The binder covers a largely hydrophobic surface on its target, a 2Fe-2S ferredoxin-type domain-containing protein from Acidobacteriota. The target's N-terminal segment and a helical stretch further along the chain form this patch of leucines and phenylalanines, bordered by glutamates.

Target sequence: MNLTNLEDILEPFNRLIQINIQDETVSVPENNYLLRCLQFLKLEAISMGDFCWNGNCANCQVWVITDNGEKPVLSCRTRVQEGMKISRMSDTLKAIFIKPAP

The binder is a nanobody (VHH) of 121 residues, starting as: QVQLVESGGGSVQAGGSLRLSCAASGYTISDHIMAWFRQAPGKGDERVAVIIAIAGSTNYADSVKGRFTISQDNAKNTVYLQMNSLKPEDTALYYCASKDTFRIRDGYANWGQGTQVTVSS

This is the structural model for those sequences.
Amino acid sequence: MNLTNLEDILEPFNRLIQINIQDETVSVPENNYLLRCLQFLKLEAISMGDFCWNGNCANCQVWVITDNGEKPVLSCRTRVQEGMKISRMSDTLKAIFIKPAP
Amino acid sequence: QVQLVESGGGSVQAGGSLRLSCAASGYTISDHIMAWFRQAPGKGDERVAVIIAIAGSTNYADSVKGRFTISQDNAKNTVYLQMNSLKPEDTALYYCASKDTFRIRDGYANWGQGTQVTVSS
């Protein structure tokens, strides 16, 4: 399996924007689907992960906090927004982003 | 002036280890994507490891996974390649390159001259 080339998969961007994942603020590319932003943060794990990238599975599901409560979305089909707050992740994504606490 | 300078190459027996360094000057690596490439005799360039410096996110070629580790030291403005369990097929000129995270489609703009790694049986 070859190295993932971010320049082949990311939409053009001029800046990083801030989002929150379970109380951690992270910087991700603007103008991209959320799953690509997660790939930017965890390049190897997301690149090799069991994701369909077309909305047909739920392995990329996250829950976003909105004014009306928690809303499930597919990160492969959801555009990232400044200030987006992710409260929960699918089991597939949790395995990549959750580390044992010291 | 913008410059990348590799060091740490040399000769080692199979199974041995080497640590390569890539020191950057004239800019700060923290806003860049840094990569190690190698060129073996008679072969094209192979990107063996990449790090997105601002995210700390890494990726490796299948041929080196589990054996090579890319890392960074932002205080020294330096990227490292730890090479363990070296094989004769790892023999190559190793060089580092960088590209601006915000100009990702412009390609790698800065390249080092390279350091030779030779692994004998």
């Amino acid at each position: 399996m070859n190295l993932t080339n971010l320049e082949d998969i990311l939409e053009p961007f001029n800046r990083l924007i801030q989002i929150n994942i379970q109380d951690e603020t992270v910087s991700v590319p603007e103008n991209n689907y959320l799953l690509r932003c997660l790939q930017f943060l965890k390049l190897e794990a997301i690149s090799m992960g069991d994701f369909c990238w077309n909305g047909n599975c739920a392995n990329c599901q996250v829950w976003v906090i909105t004014d009306n409560g928690e809303k499930p979305v597919l990160s492969c089909r959801t555009r990232v927004q400044e200030g987006m707050k992710i409260s929960r992740m699918s089991d597939t994504l949790k395995a990549i982003f959750i580390k044992p606490a010291p | 002036q913008v410059q990348l300078v590799e060091s740490g190459g040399g000769s080692v027996q199979a199974g041995g280890s080497l640590r390569l360094s890539c020191a950057a000057s004239g800019y700060t690596i923290s806003d860049h994507i840094m990569a190690w490439f190698r060129q073996a005799p008679g072969k094209g360039d192979e990107r063996v490891a990449v790090i997105i410096a601002i995210a700390g996110s890494t990726n490796y070629a299948d041929s080196v996974k589990g054996r090579f580790t890319i890392s960074q030291d932002n205080a020294k403005n330096t990227v490292y390649l730890q090479m363990n369990s070296l094989k004769p097929e790892d023999t190559a000129l190793y060089y580092c390159a960088s590209k601006d995270t915000f100009r990702i489609r412009d390609g790698y703009a800065n390249w080092g001259q390279g350091t030779q790694v030779t692994v004998s049986s």

Numbering is sequential along each chain, with no antibody scheme. Each substitution is made in the parent sequence, the best nanobody so far. All structures and binding effects here are computed predictions, untested by experiment.

## Asn59 to Glu

Does the Asn59 to Glu design bind the target worse? No, it is predicted to bind better, and becomes the parent sequence. This CDR2 residue still touches the target's Leu3, Leu43 and Glu44 and hydrogen-bonds to its Thr4 backbone. Added packing and hydrogen bonding with Thr4 may explain the gain, along with a new bond from the binder's Ser57 to the target's Leu41 backbone.

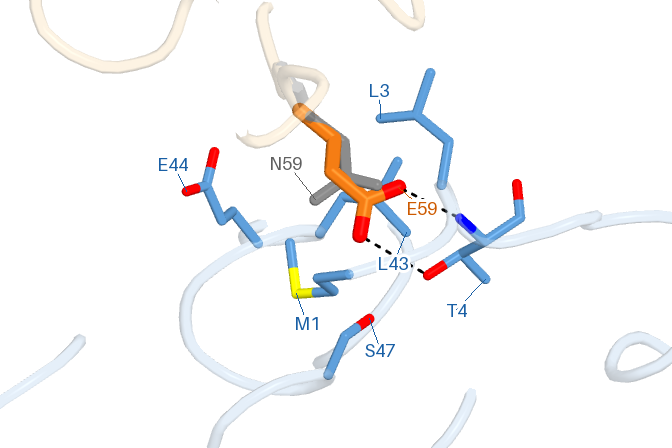
Asn59 (gray) to Glu (orange), with target residues in blue, including Leu3, Thr4, Leu43 and Glu44. These views use one predicted model apiece and draw its polar contacts as dashes; the description keeps to bonds found in a majority of the models.

## Ser57 to Arg

What happens to binding with Ser57 to Arg? Predicted binding drops sharply. In CDR2, serine hydrogen-bonds to the target's backbone from Phe40 through Leu43 and rests against Leu41. Arginine probably cannot fit so close, and the design has no reliable placement on the target.

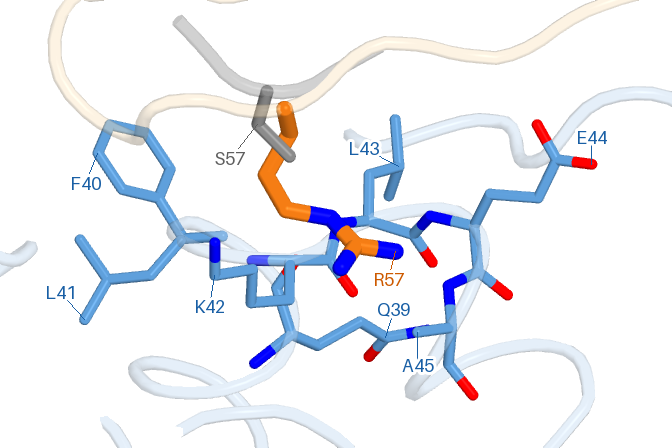
Ser57 to Arg, overlaid on the parent's pose, near the target's Phe40 through Glu44.

## Arg105 to His

Does Arg105 to His strengthen the binder's hold? No, modeled binding stays roughly where it was, so Arg105 remains. Both versions of this CDR3 residue hydrogen-bond to the target's backbone at Glu7 and Leu10 and touch its Pro12. Histidine adds packing against Glu7, without evident benefit.

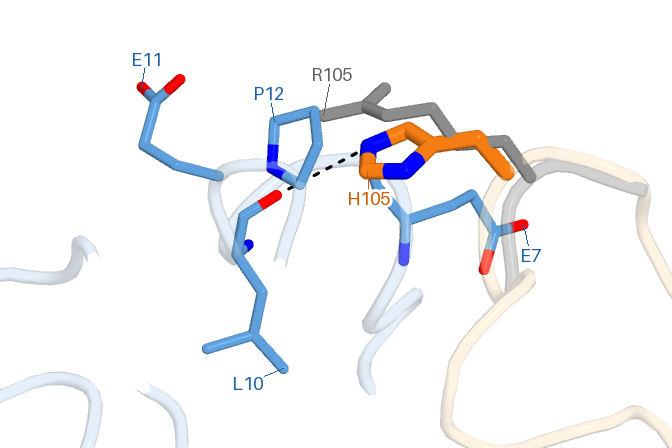
Arg105 to His beside the target's Glu7, Leu10 and Pro12.

## Glu59 to Phe

Does Glu59 to Phe make the association less stable? Yes, it is predicted to be far less stable, with no dependable bound structure. A phenyl ring cannot replace glutamate's hydrogen bonding at the target's Thr4, and may crowd its Leu3 and Leu43.

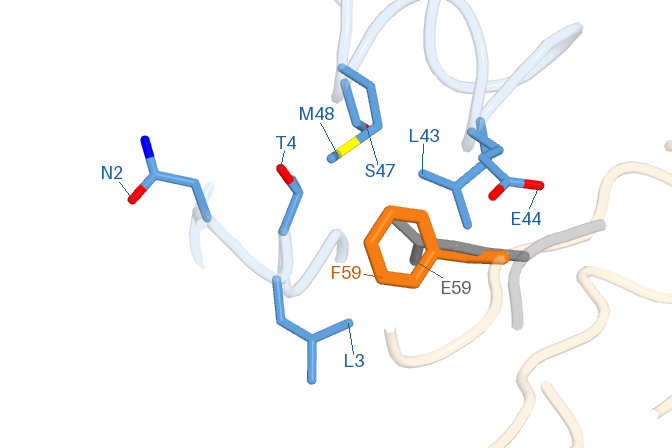
Glu59 to Phe among the target's Leu3, Thr4, Leu43 and Glu44.

## Ile104 to Leu

Does the Ile104 to Leu design gain or lose affinity? It gains predicted affinity, and Leu104 is carried forward. This CDR3 residue keeps its contacts with the target's Leu6 and Glu7 while trading Leu10 for Phe13. Branching farther from the backbone may suit this hydrophobic patch better.

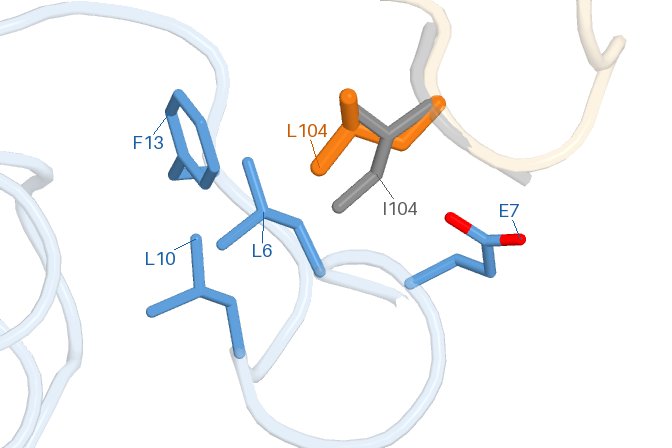
Ile104 to Leu with the target's Leu6, Glu7, Leu10 and Phe13.

## Ser57 to His

If only improved binding counts, does Ser57 to His qualify? It doesn't; computed binding falls steeply, leaving the complex uncertain. A rigid ring probably cannot occupy the spot where serine bonds to the target's backbone around Leu41, even though histidine can form hydrogen bonds.

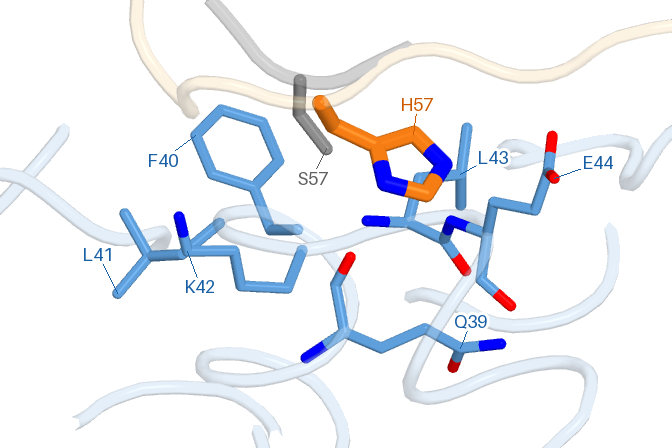
Ser57 to His, overlaid on the parent's pose, near the target's Gln39 through Glu44.

## Ser57 to Thr

Does the Ser57 to Thr design bind worse? Yes, it is predicted to bind far worse, and no convincing complex emerges. Threonine keeps a hydroxyl, so that group alone appears insufficient. Its extra methyl may obstruct the close approach serine makes to the target's backbone.

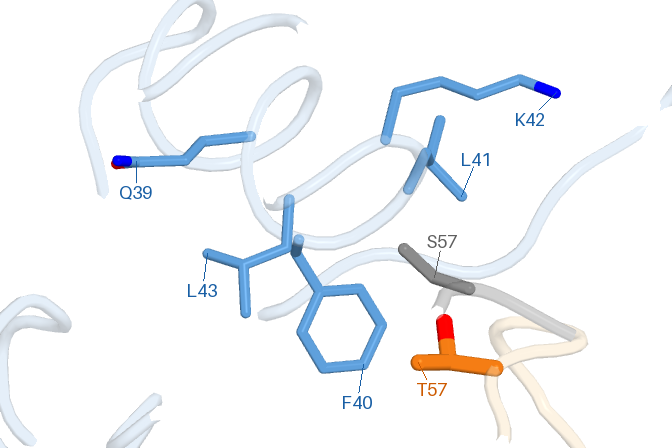
Ser57 to Thr beside the target's Gln39 through Leu43.

## Glu59 to Asn

What happens to binding with Glu59 to Asn? Predicted binding decreases, so Glu59 stays. Asparagine hydrogen-bonds to the target's Thr4 and Glu44 but loses glutamate's packing against both. Glutamate's longer reach seems useful with Leu104 in the binder, just as with Ile104.

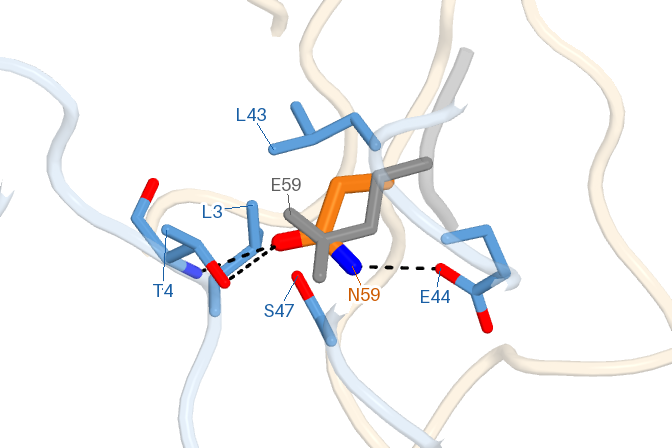
Glu59 to Asn near the target's Leu3, Thr4, Leu43 and Glu44.

## Lys99 to His

Does Lys99 to His tighten the binder's grip? No, modeled binding gets much weaker, and the binder's placement becomes uncertain. This CDR3 lysine forms a salt bridge with the target's Glu7. Histidine, shorter and mostly uncharged at neutral pH, is unlikely to sustain it.

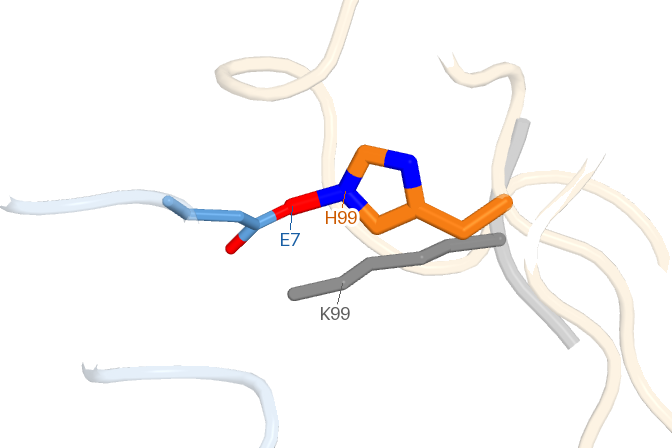
Lys99 to His with the target's Glu7.

## Ile33 to Tyr

Does Ile33 to Tyr destabilize the association? Yes, expected stability is far lower, with no trustworthy bound arrangement. In CDR1, isoleucine lies against the target's Leu6, where a larger ring with a polar tip may not fit.

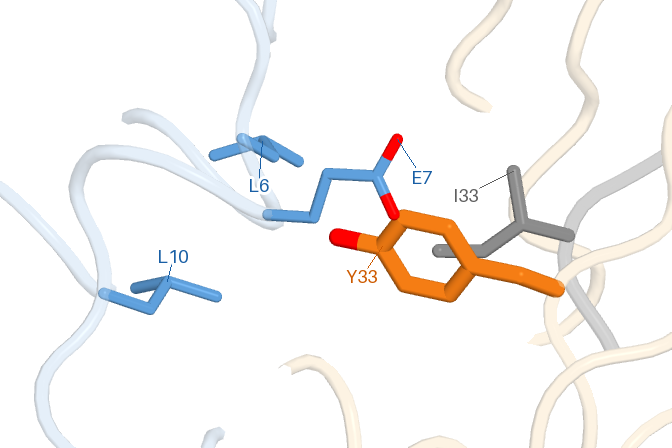
Ile33 to Tyr near the target's Leu6, Glu7 and Leu10.

## Phe102 to Tyr

Does Phe102 to Tyr raise or lower affinity? Neither; predicted affinity is about the same, and Phe102 stays. Either ring in CDR3 lies along the target's Phe13, Asn14, Arg15 and Leu16. The added hydroxyl appears tolerated but makes no new interaction with the target.

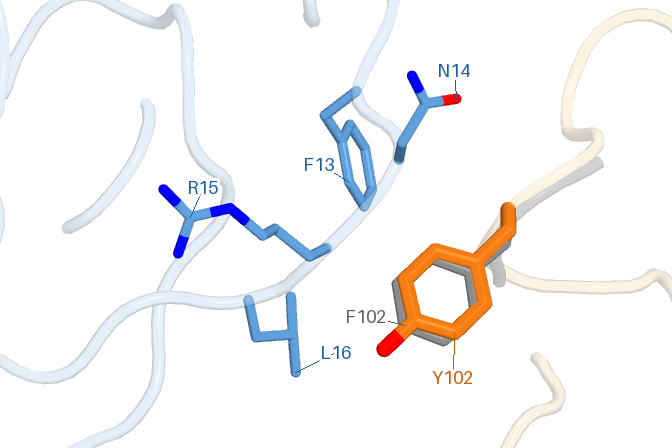
Phe102 to Tyr alongside the target's Phe13 through Leu16.

## Thr58 to Arg

Does Thr58 to Arg qualify as an improvement? It doesn't; computed binding goes far down, without a credible complex. This CDR2 threonine forms a backbone-to-backbone hydrogen bond with the target's Glu44. Arginine could in principle do likewise, so the contacts do not explain the loss.

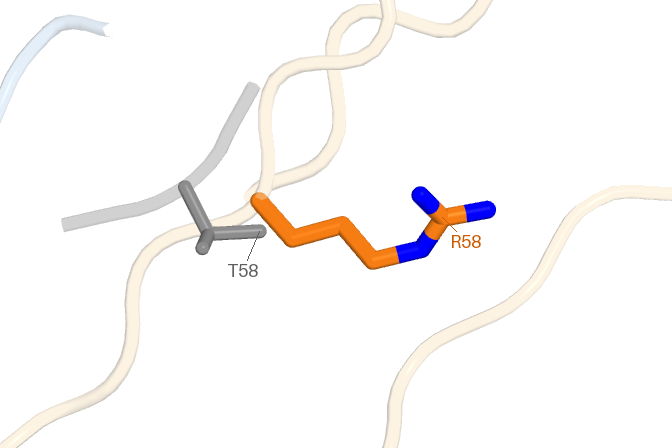
Thr58 to Arg, with no target residue close enough to draw.

## Leu104 to Pro

Is the Leu104 to Pro design going to bind worse? Yes, far worse by prediction, with its bound position unresolved. Leucine touches the target's Leu6, Glu7 and Phe13. Proline has less reach and restricts the backbone, which may distort CDR3.

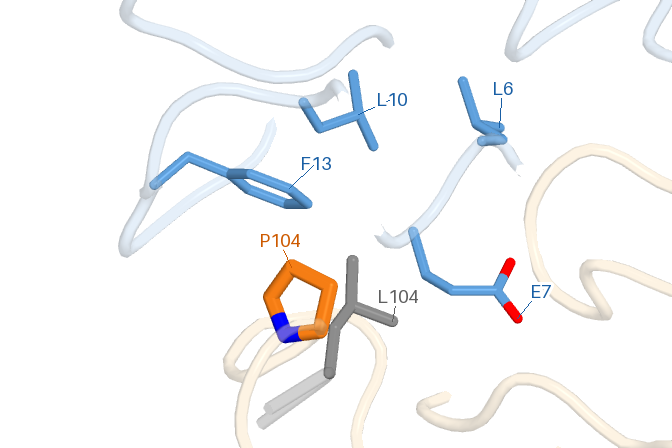
Leu104 to Pro with the target's Leu6, Glu7, Leu10 and Phe13.

## Thr101 to Met

What does Thr101 to Met do to binding? Predicted binding increases, and Met101 joins the parent sequence. This CDR3 residue keeps touching the target's Phe13 and Phe40 and now reaches its Leu16. The longer, flexible, nonpolar chain plausibly covers the patch better, although the binder's Leu104 loses contact with the target's Phe13.

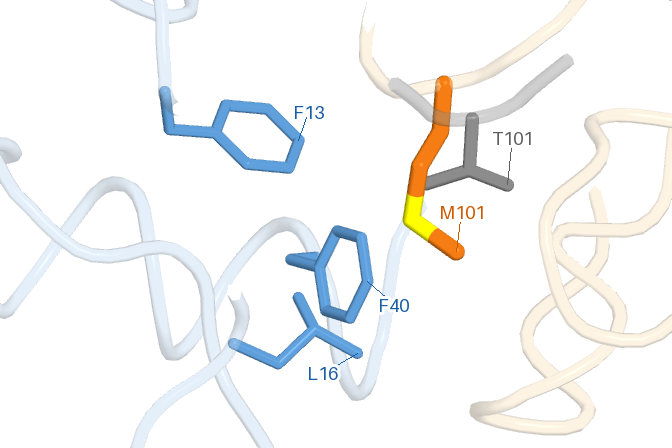
Thr101 to Met among the target's Phe13, Leu16 and Phe40.

## Ile52 to Met

Does Ile52 to Met strengthen the hold on the target? No, modeled binding weakens greatly, and no reliable complex results. In CDR2, isoleucine sits against the target's Leu6 and Phe40. Methionine is also hydrophobic, which suggests that the compact, branched shape matters here.

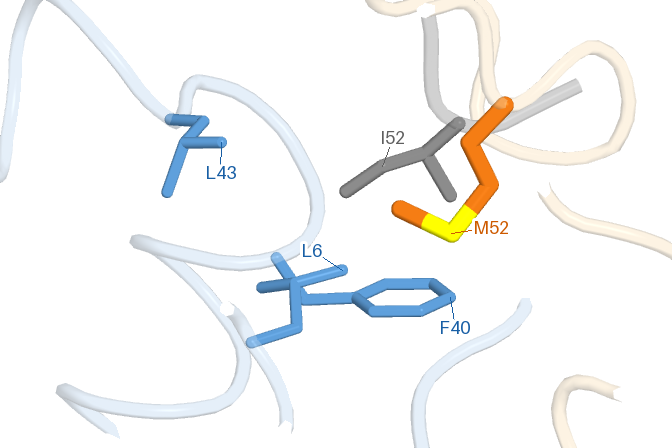
Ile52 to Met near the target's Leu6, Phe40 and Leu43.

## Ser57 to Val

Does Ser57 to Val make the association less stable? Yes, predicted stability falls sharply, leaving the binding geometry in doubt. Valine has no hydroxyl to offer the target's backbone from Phe40 through Leu43. Like arginine, histidine and threonine, it is larger than serine, so crowding is a plausible common cause.

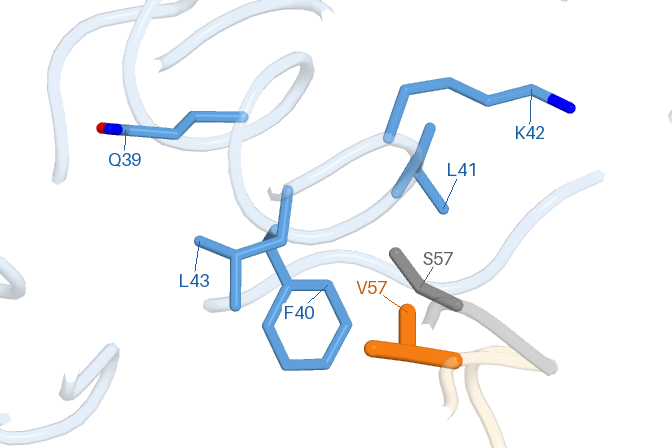
Ser57 to Val beside the target's Gln39 through Leu43.

## Ile54 to Ala

Does the Ile54 to Ala design gain or lose affinity? It gains predicted affinity, and Ala54 is kept. Isoleucine at this CDR2 position presses against the target's Leu16 and Phe40, whereas alanine only grazes them. Reduced contact does not explain the gain, though alanine may leave room for the binder's Met101, which touches the same residues.

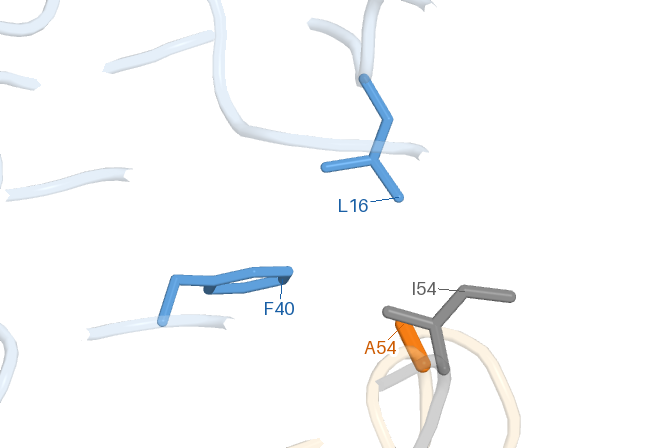
Ile54 to Ala with the target's Leu16 and Phe40.

## What the target wants

The best design combines Ile54 to Ala, Asn59 to Glu, Thr101 to Met and Ile104 to Leu. It is predicted to bind far better than the start, with a confidently modeled interface.

Final sequence: QVQLVESGGGSVQAGGSLRLSCAASGYTISDHIMAWFRQAPGKGDERVAVIIAAAGSTEYADSVKGRFTISQDNAKNTVYLQMNSLKPEDTALYYCASKDMFRLRDGYANWGQGTQVTVSS

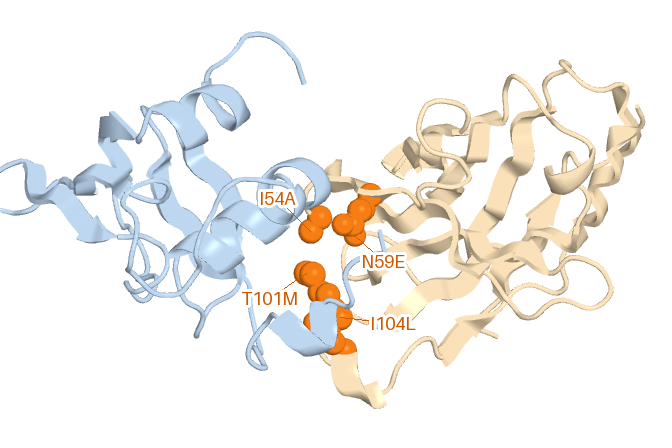
The final complex, with the target pale blue, the binder pale orange and side chains that differ from the start as orange spheres.

The predictions favor well-fitted nonpolar side chains over the target's Leu6, Phe13, Leu16 and Phe40. On the binder, that means isoleucine at 33 and 52, methionine at 101, leucine at 104, phenylalanine or tyrosine at 102 and, at least alongside Met101, a small alanine at 54. Around this patch, they favor the binder's Ser57 against the target's backbone, Glu59 against the target's Thr4, and Lys99 paired with the target's Glu7. Binder position 105 accepts arginine or histidine.

The predictions argue against enlarging the binder's Ser57, placing phenylalanine or asparagine at 59, or swapping the lysine at 99 for histidine. They also disfavor tyrosine at 33, methionine at 52, arginine at 58 and proline at 104.